The binder covers a long, largely hydrophobic surface of its target, a virion structural protein. This surface runs from an exposed strand edge, across a patch formed by neighbouring helices, to an N-terminal helix bordered by arginines. All structures and binding outcomes here come from computation, and none has been measured in the laboratory.

Target sequence: MPRGLSPREFAIDLRRFGEVTREQATVIFQKIVLDLDTAIVLGTPVDTGRARGNWFPTVGTPSSQRNDEAKDKSGSKAINAATALSTSLELGEVAWFTNNLPYILPLENGHSGQAPEGMVDINLNAVADQYGGRIVR

Starting minibinder, 83 residues: MIKIDAWLIIFKLLEKNASKNFTKKEKEEIKKKFKESQKKGKELIKKLKKEGKSVSQINIALQEFYQEEAKKIADEFEKFLDQ

Predicted structure:
């Protein structure tokens, strides 16, 4: 959980954000995508591993894939795919992480006790908090 | 389905995570500056779309714009703090 900064510490960090190089910005983008995708997979409820196995990373356009036979209890297959995508991302591209299962929205709304607050919005906020104050070091 | 636009998220969260150590006046000043920059960013998106720029070109331009705005706001906020 990020702690508060003094006003002057905030100004220093804000200036450093403005001074990142294009190469640094690319690495930050790749890291954010991987951290977010990983957190979503690990936050997705698991029974057979079908929901976790239906997270598909793509660049530019969202995936239309759905695999009702997917079994990825640990989430390692989905995370490995997210890792591969994140390492190839270039600045300016749009990263998508898509789950097309019909029950993914009920899961996000807390239908499973494993994730009473879901797995997408809560992890968007957590990753955003992680990077919001100290992105450049 | 999640569309990840990291720079807009980071910029908004720099605003949100402005410290609890800020006075009310300091919080209002930094919020005002960020809102002005976000409005300009939206106008830049509209302009570049009208010019036929690709999504990639727009995202790169926005990242460069927000980096320049961050330096400007940092300078202006330090001046505000020095009063």
């Amino acid at each position: 959980m990020p702690r508060g900064l003094s006003p002057r510490e905030f100004a220093i960090d804000l200036r450093r954000f403005g001074e990142v190089t294009r190469e640094q910005a690319t690495v930050i983008f790749q890291k954010i995508v991987l951290d977010l995708d990983t957190a979503i997979v690990l936050g997705t409820p698991v029974d057979t591993g079908r929901a976790r196995g239906n997270w598909f990373p793509t660049v530019g356009t969202p995936s239309s894939q759905r695999n009702d036979e997917a079994k990825d209890k640990s989430g390692s297959k989905a995370i490995n795919a997210a890792t591969a995508l994140s390492t190839s991302l270039e600045l300016g591209e749009v990263a998508w992480f898509t789950n097309n299962l019909p029950y993914i929205l009920p899961l996000e709304n807390g239908h499973s006790g494993q994730a009473p607050e879901g797995m997408v919005d809560i992890n968007l906020n957590a990753v955003a908090d992680q990077y919001g104050g100290r992105i450049v070091r | 389905m999640i569309k990840i636009d990291a720079w807009l998220i980071i910029f908004k969260l720099l605003e949100k995570n402005a410290s609890k150590n800020f006075t009310k006046k300091e919080k209002e000043e930094i919020k005002k500056k960020f809102k002005e920059s976000q409005k300009k960013g939206k106008e830049l998106i509209k302009k570049l779309k009208k010019e036929g720029k690709s999504v990639s070109q727009i995202n790169i331009a926005l990242q460069e714009f927000y980096q320049e705005e961050a330096k400007k706001i940092a300078d202006e906020f330090e001046k505000f703090l020095d009063q």

The binder has a short strand and three helices. Its strand residues I2 and I4 form backbone hydrogen bonds with target F97 and A95, and its first helix lies against target F17, F29, I32 and A128. The second helix meets target P7, F10 and L14, while the third follows the target's N-terminal helix and forms salt bridges with R8, R15 and R22. Each mutant is compared with the working design, the best sequence up to that point.

N59Q/L81Y is predicted to diminish binding greatly. In the starting binder, N59 hydrogen-bonds to the backbone of target G92, and L81 rests on target P7 and R8. Both swaps enlarge a side chain, possibly crowding opposite ends of the third helix, but the mutant cannot be placed reliably on the target.

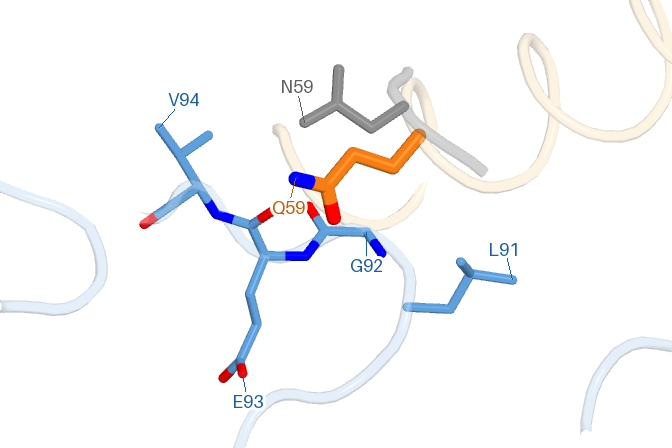
N59Q near target L91, G92, E93 and V94, with the mutant laid onto the earlier pose, the old side chain gray, the new one orange and target residues blue. In every panel, a dashed line is a polar contact in that particular model; the text counts only contacts that most of the models share.

L14Q ranks better and becomes the working design. The leucine, in the binder's first helix, touches target F17 and G132, whereas the glutamine lies against target L14. Binder I2 also gains a contact with target W55. Glutamine may suit this spot because its methylene groups can pack while its amide tolerates water.

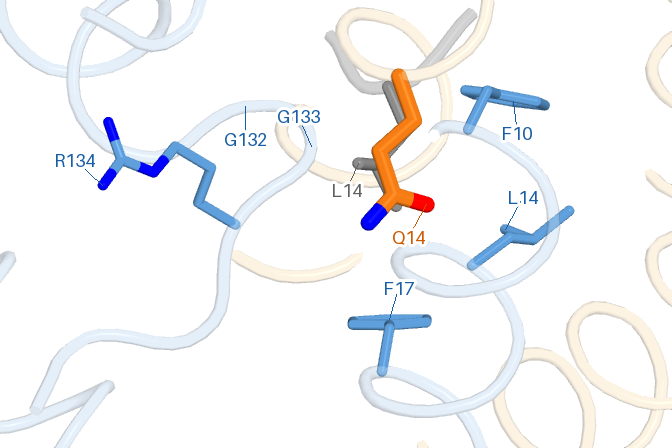
Binder swap L14Q with target F10, L14, F17 and G132.

With S56I/Q67F, predicted binding is much weaker. Binder position 56 only grazes the target in either form. Q67, in the third helix, hydrogen-bonds to the backbone of target F17 and V20, while phenylalanine contacts target F17 and A25 without such bonds. Binder W7 loses those same two partners, suggesting that the new ring displaces it.

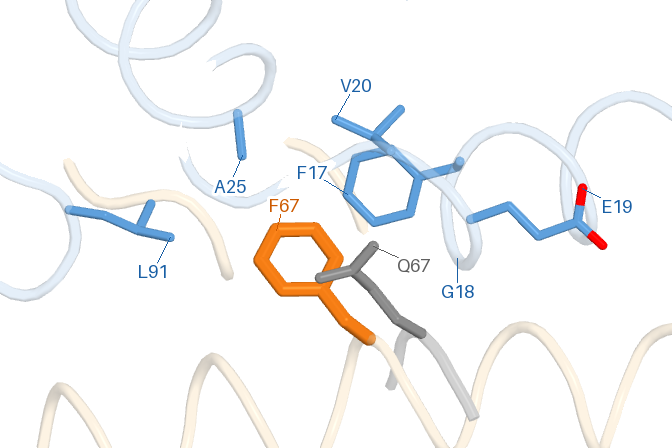
Q67F among target F17, G18, V20 and A25.

E26D/A70G ranks far worse. Binder E26, in the second helix, touches target P7, and A70, in the third, fits against target L14 and F17. Glycine removes that methyl group and tends to loosen helices, a plausible cost, although no dependable complex emerges to show what either swap does.

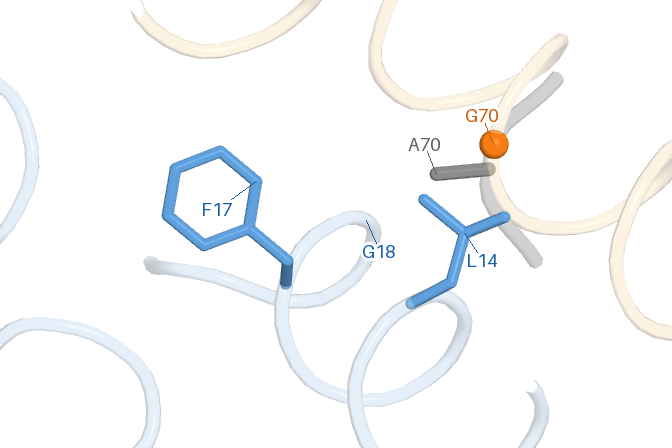
A70G opposite target L14, F17 and G18.

A70I/L81G is also predicted to diminish binding sharply, and its placement on the target is uncertain. Isoleucine may be too bulky for the alanine's space beside target L14 and F17. Glycine, meanwhile, removes the side chain covering target P7 and R8. Either swap could account for the loss.

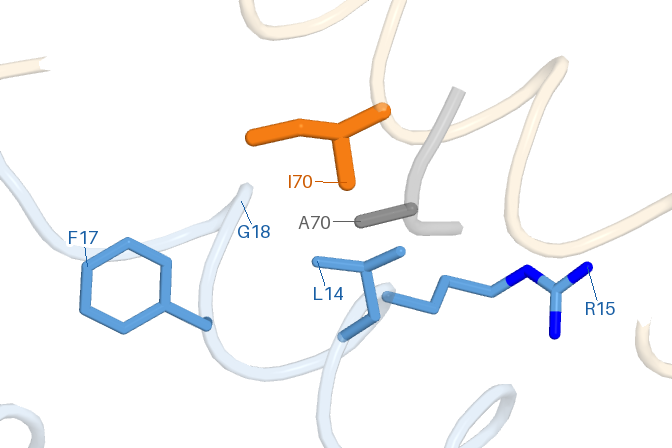
A70I with target L14, R15, F17 and G18.

For A18I/Q63D, predicted binding is far weaker. Binder A18, in a loop, contacts target F10, and Q63, in the third helix, lies on target L91. The mutant has no trustworthy bound model, but a branched side chain could crowd the loop, and a short, charged aspartate is a poor partner for leucine.

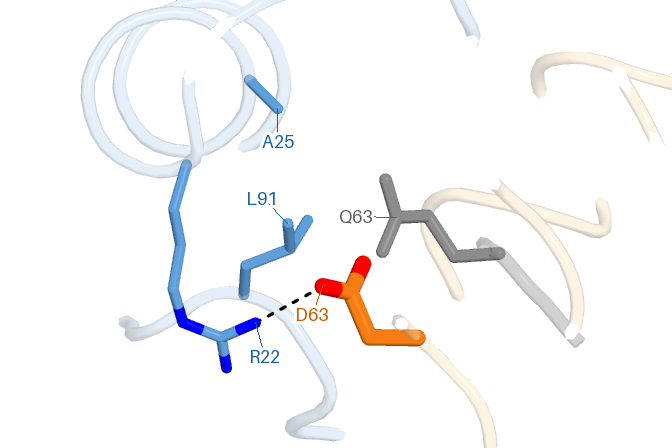
Q63D near target R22, A25 and L91.

N17S ranks worse. At the end of the binder's first helix, asparagine hydrogen-bonds to the backbone of target G132, and serine bonds to G133 instead. New contacts form with target I32 and V94, but binder I4 loses target V33 and binder W7 loses target F17 and A25. The shorter side chain may settle the helix in a less favorable position.

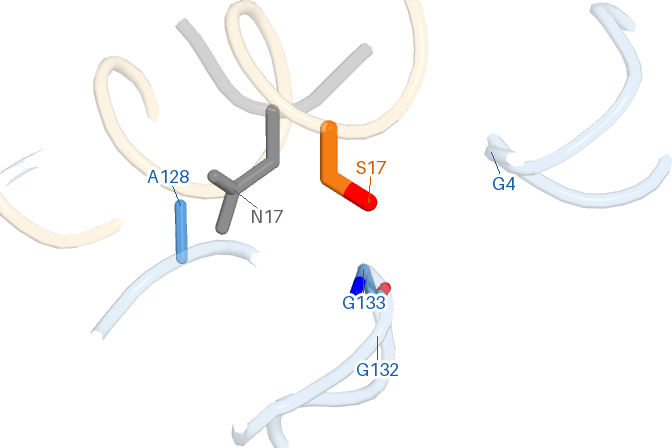
N17S beside target A128, G132 and G133, with the old binder laid onto the new pose.

L13F/Q63M is predicted to boost binding, and both swaps carry forward. Each position keeps its partner: binder F13, in the first helix, contacts target A128, and M63 contacts target L91. Binder W7 trades target L91 for V20 and I135, while binder F11 reaches target F17. The broader ring and the nonpolar methionine plausibly improve hydrophobic packing, though their contributions cannot be separated.

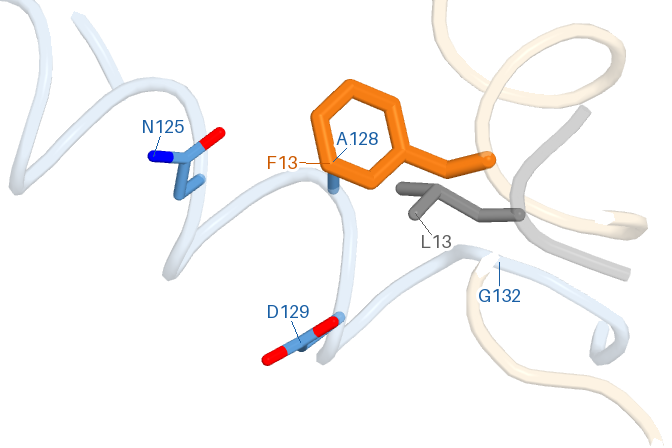
L13F with target N125, A128, D129 and G132.

Q67S/K71S gives weaker predicted binding. Binder S67 still touches target G18 but lacks glutamine's hydrogen bonds to the F17 and V20 backbone. One turn along the binder helix, K71 also rests on target G18, which its replacement hardly reaches. The serines appear too short to span the gap.

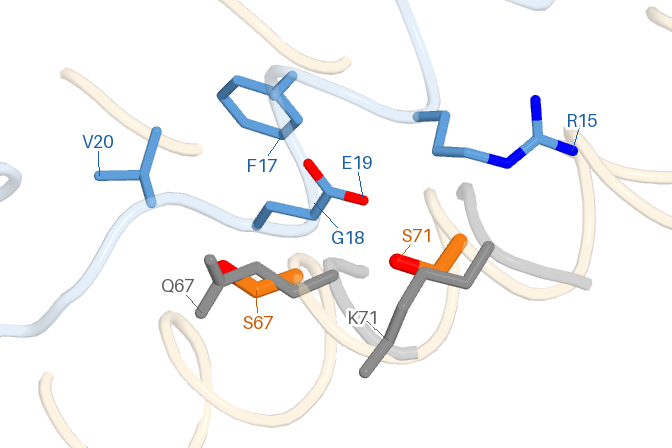
Q67S and K71S facing target R15, F17, G18 and V20.

F13N/E26R ranks worse than the working design. Binder N13 leaves target A128 for G132 and G133, hydrogen-bonding to the G132 backbone, and R26 gives up the contact with target P7. A salt bridge appears between binder K16 and target D129, but binder I4 and W7 lose packing on target A95 and I135, respectively. The new polar contacts seem not to repay these losses.

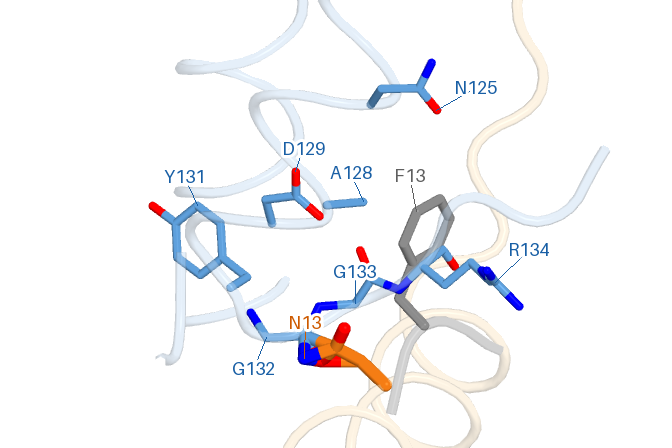
F13N near target A128, D129, G132 and G133.

I73V/L81Y is predicted to diminish binding. In the binder's third helix, V73 retains isoleucine's contact with target L14. Y81 keeps target P7 but loses the leucine's packing and backbone hydrogen bond with R8, so the ring may fit this end poorly. Changes elsewhere are mixed and include the loss of binder I10's contact with target I32.

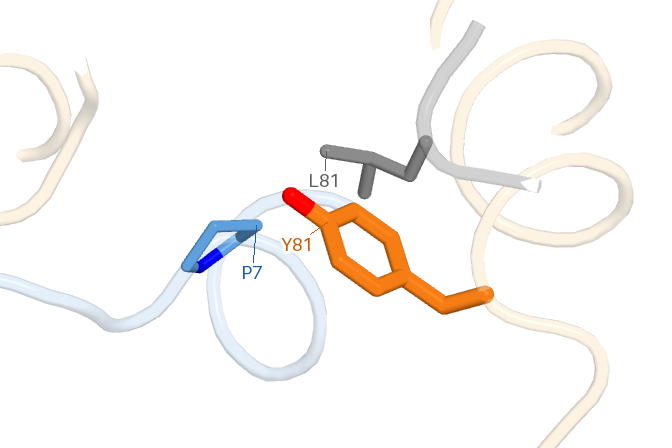
L81Y beside target P7, with the old binder laid onto the new pose.

N17A/Q67D ranks much worse. Binder N17 only brushes the target in the working design, and alanine there contacts target G132. D67 stays against target G18 but loses the backbone hydrogen bonds, perhaps because aspartate is shorter than glutamine and has no side-chain donor. The binder shifts as a whole, and its W7 leaves target F17 and V20.

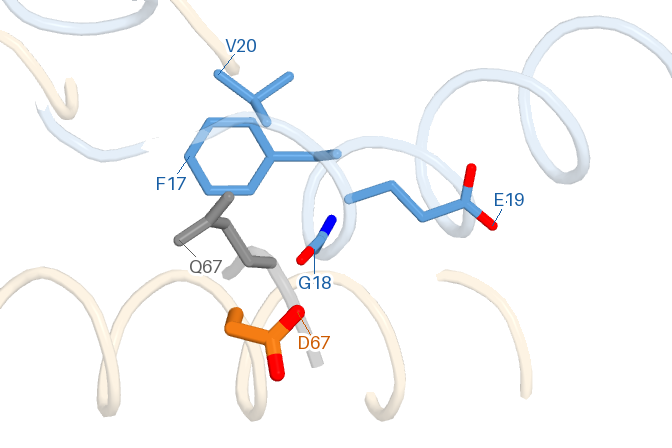
Q67D with target F17, G18, E19 and V20.

D75H/E78V leaves predicted binding about the same and is not kept. Both original residues, in the binder's third helix, form salt bridges with target R15. H75 has no stable partner, and V78 only skims target R8 and A11. These bridges apparently add little, as is common for charge pairs exposed to water.

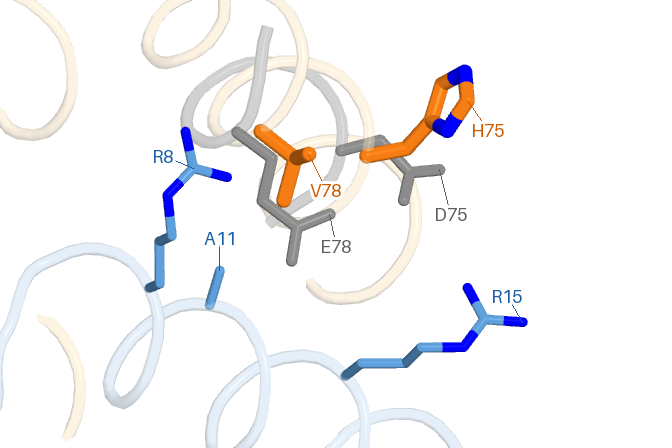
D75H and E78V near target R8, A11 and R15.

With M1Q/F77Y, predicted binding is weaker. Binder M1 lies across target P62, W96 and T98; glutamine keeps only T98 of these, though it adds a backbone hydrogen bond with target F97. In the third helix, F77 sits against target P7 and F10, while tyrosine makes little contact. Reduced nonpolar packing at either site could explain the result.

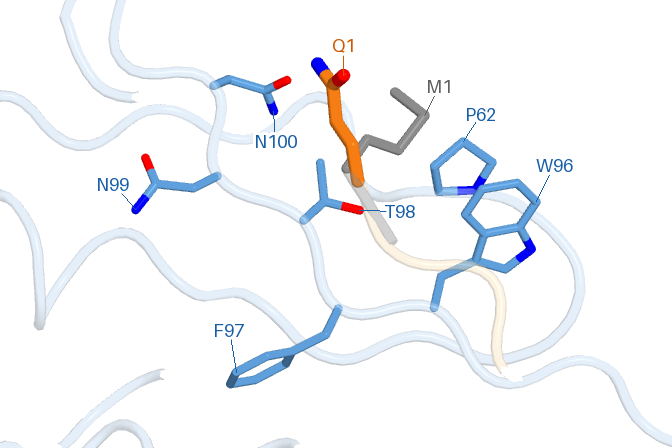
M1Q with target P62, W96, F97 and T98.

I2Y/Q67T ranks worse. Binder I2 contacts target I40 and V120 and pairs with the F97 backbone, whereas tyrosine loses these interactions, possibly because it is too large to fit. T67 touches target G18 without bonding to F17 or V20. The mutant thus loses hydrogen bonds at two separate sites.

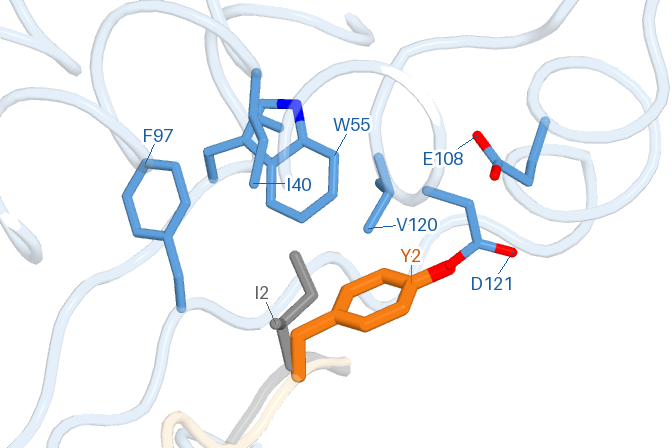
I2Y near target I40, W55, F97 and V120.

I10L/I30L ranks about level with the working design, which stays unchanged. In the binder's first helix, L10 keeps target I32 and Y131 and exchanges F17 for I135. In the second, L30 still meets target F10. Both sites seem to tolerate a different branching pattern when size and hydrophobicity are preserved.

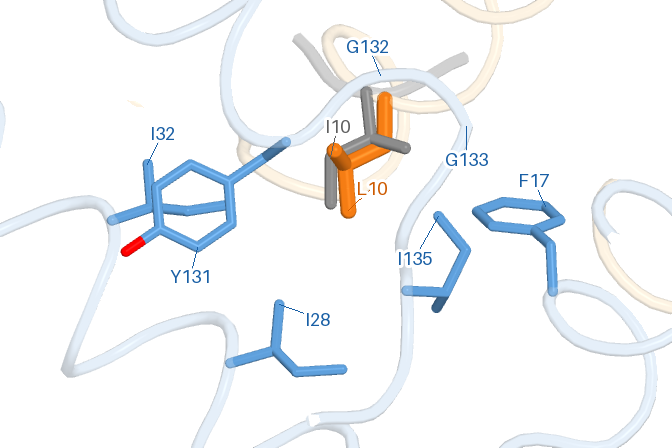
I10L among target F17, I32, Y131 and I135.

I4L/D5T is predicted to boost binding and is adopted. Binder L4 preserves the backbone bond to target A95 and the packing on V33 and L36. Binder D5 has no consistent partner, but threonine contacts target V94, a nonpolar neighbour that probably suits it better than it suits a carboxylate. The first helix also adjusts: binder I9 gains target F29 and I32 as binder A6 and W7 lose contacts.

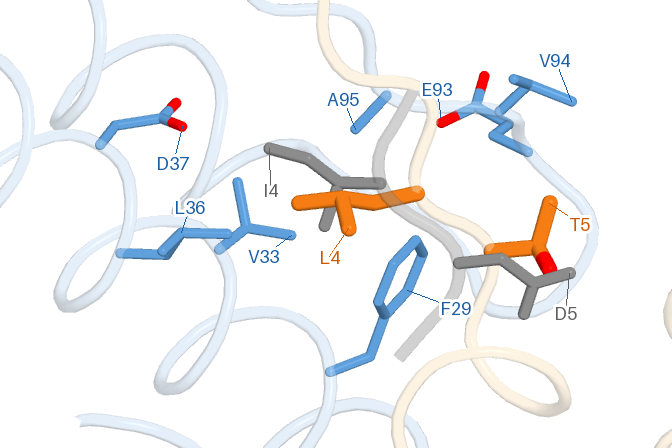
I4L and D5T with target V33, L36, V94 and A95.

I2L/Y66F gives stronger predicted binding, and both swaps are retained. Binder L2 keeps the backbone bond to target F97 but loses isoleucine's packing on I40, W55, F97 and V120. Binder position 66 scarcely meets target F17 with either ring, so the local contacts do not explain the gain. It may arise in the first helix, where binder I9 reaches target L36, F13 reaches target I135 and K16 forms a salt bridge with target D129.

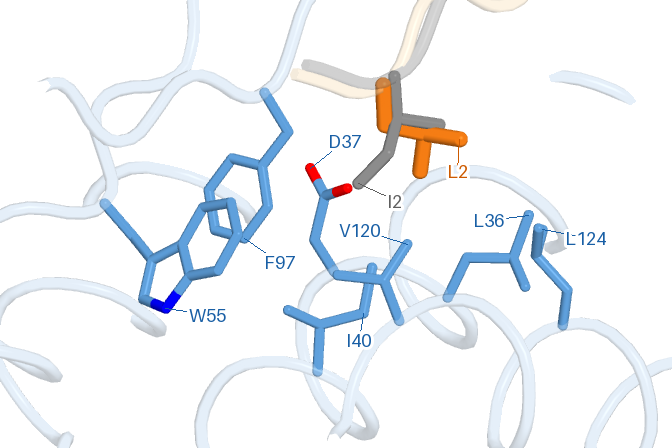
I2L near target I40, W55, F97 and V120.

The best design overall carries I2L/I4L/D5T/L13F/L14Q/Q63M/Y66F. It ranks far better than the starting binder, and its interface is modelled with confidence.

Final sequence: MLKLTAWLIIFKFQEKNASKNFTKKEKEEIKKKFKESQKKGKELIKKLKKEGKSVSQINIALMEFFQEEAKKIADEFEKFLDQ

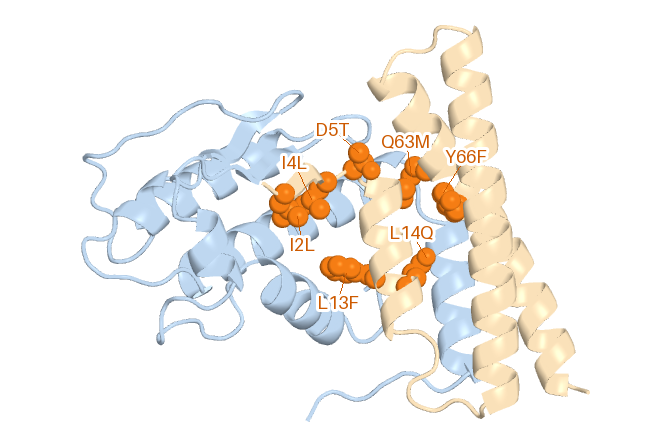
The whole final complex, with the target pale blue, the binder pale orange and side chains that differ from the start shown as orange spheres.

Against this target, the predictions favor a binder strand that pairs with target A95 and F97, with aliphatic side chains at binder positions 2 and 4, flanked by methionine at 1 and threonine at 5. In the first helix, they favor hydrophobic residues at 9 and 10 and phenylalanine at 13 to cover the patch around target I32, L36 and I135. Single swaps support glutamine over leucine at binder position 14 and asparagine over serine at 17.

In the binder's third helix, the favored pattern is methionine at 63 against target L91, glutamine at 67 to reach the backbone of target F17 and V20, alanine at 70 beside target L14, and F77 and L81 over target P7. Every replacement at binder position 67, 70 or 81 ranks worse, although each comes paired with another swap. The salt bridges to target R15 appear dispensable, and leucine serves about as well as isoleucine at binder positions 10 and 30. The predictions argue against glycine in the third helix, aspartate at binder positions 63 and 67, tyrosine at 2, 77 and 81, and giving up hydrogen bonds to the backbone of target F17, V20 or F97.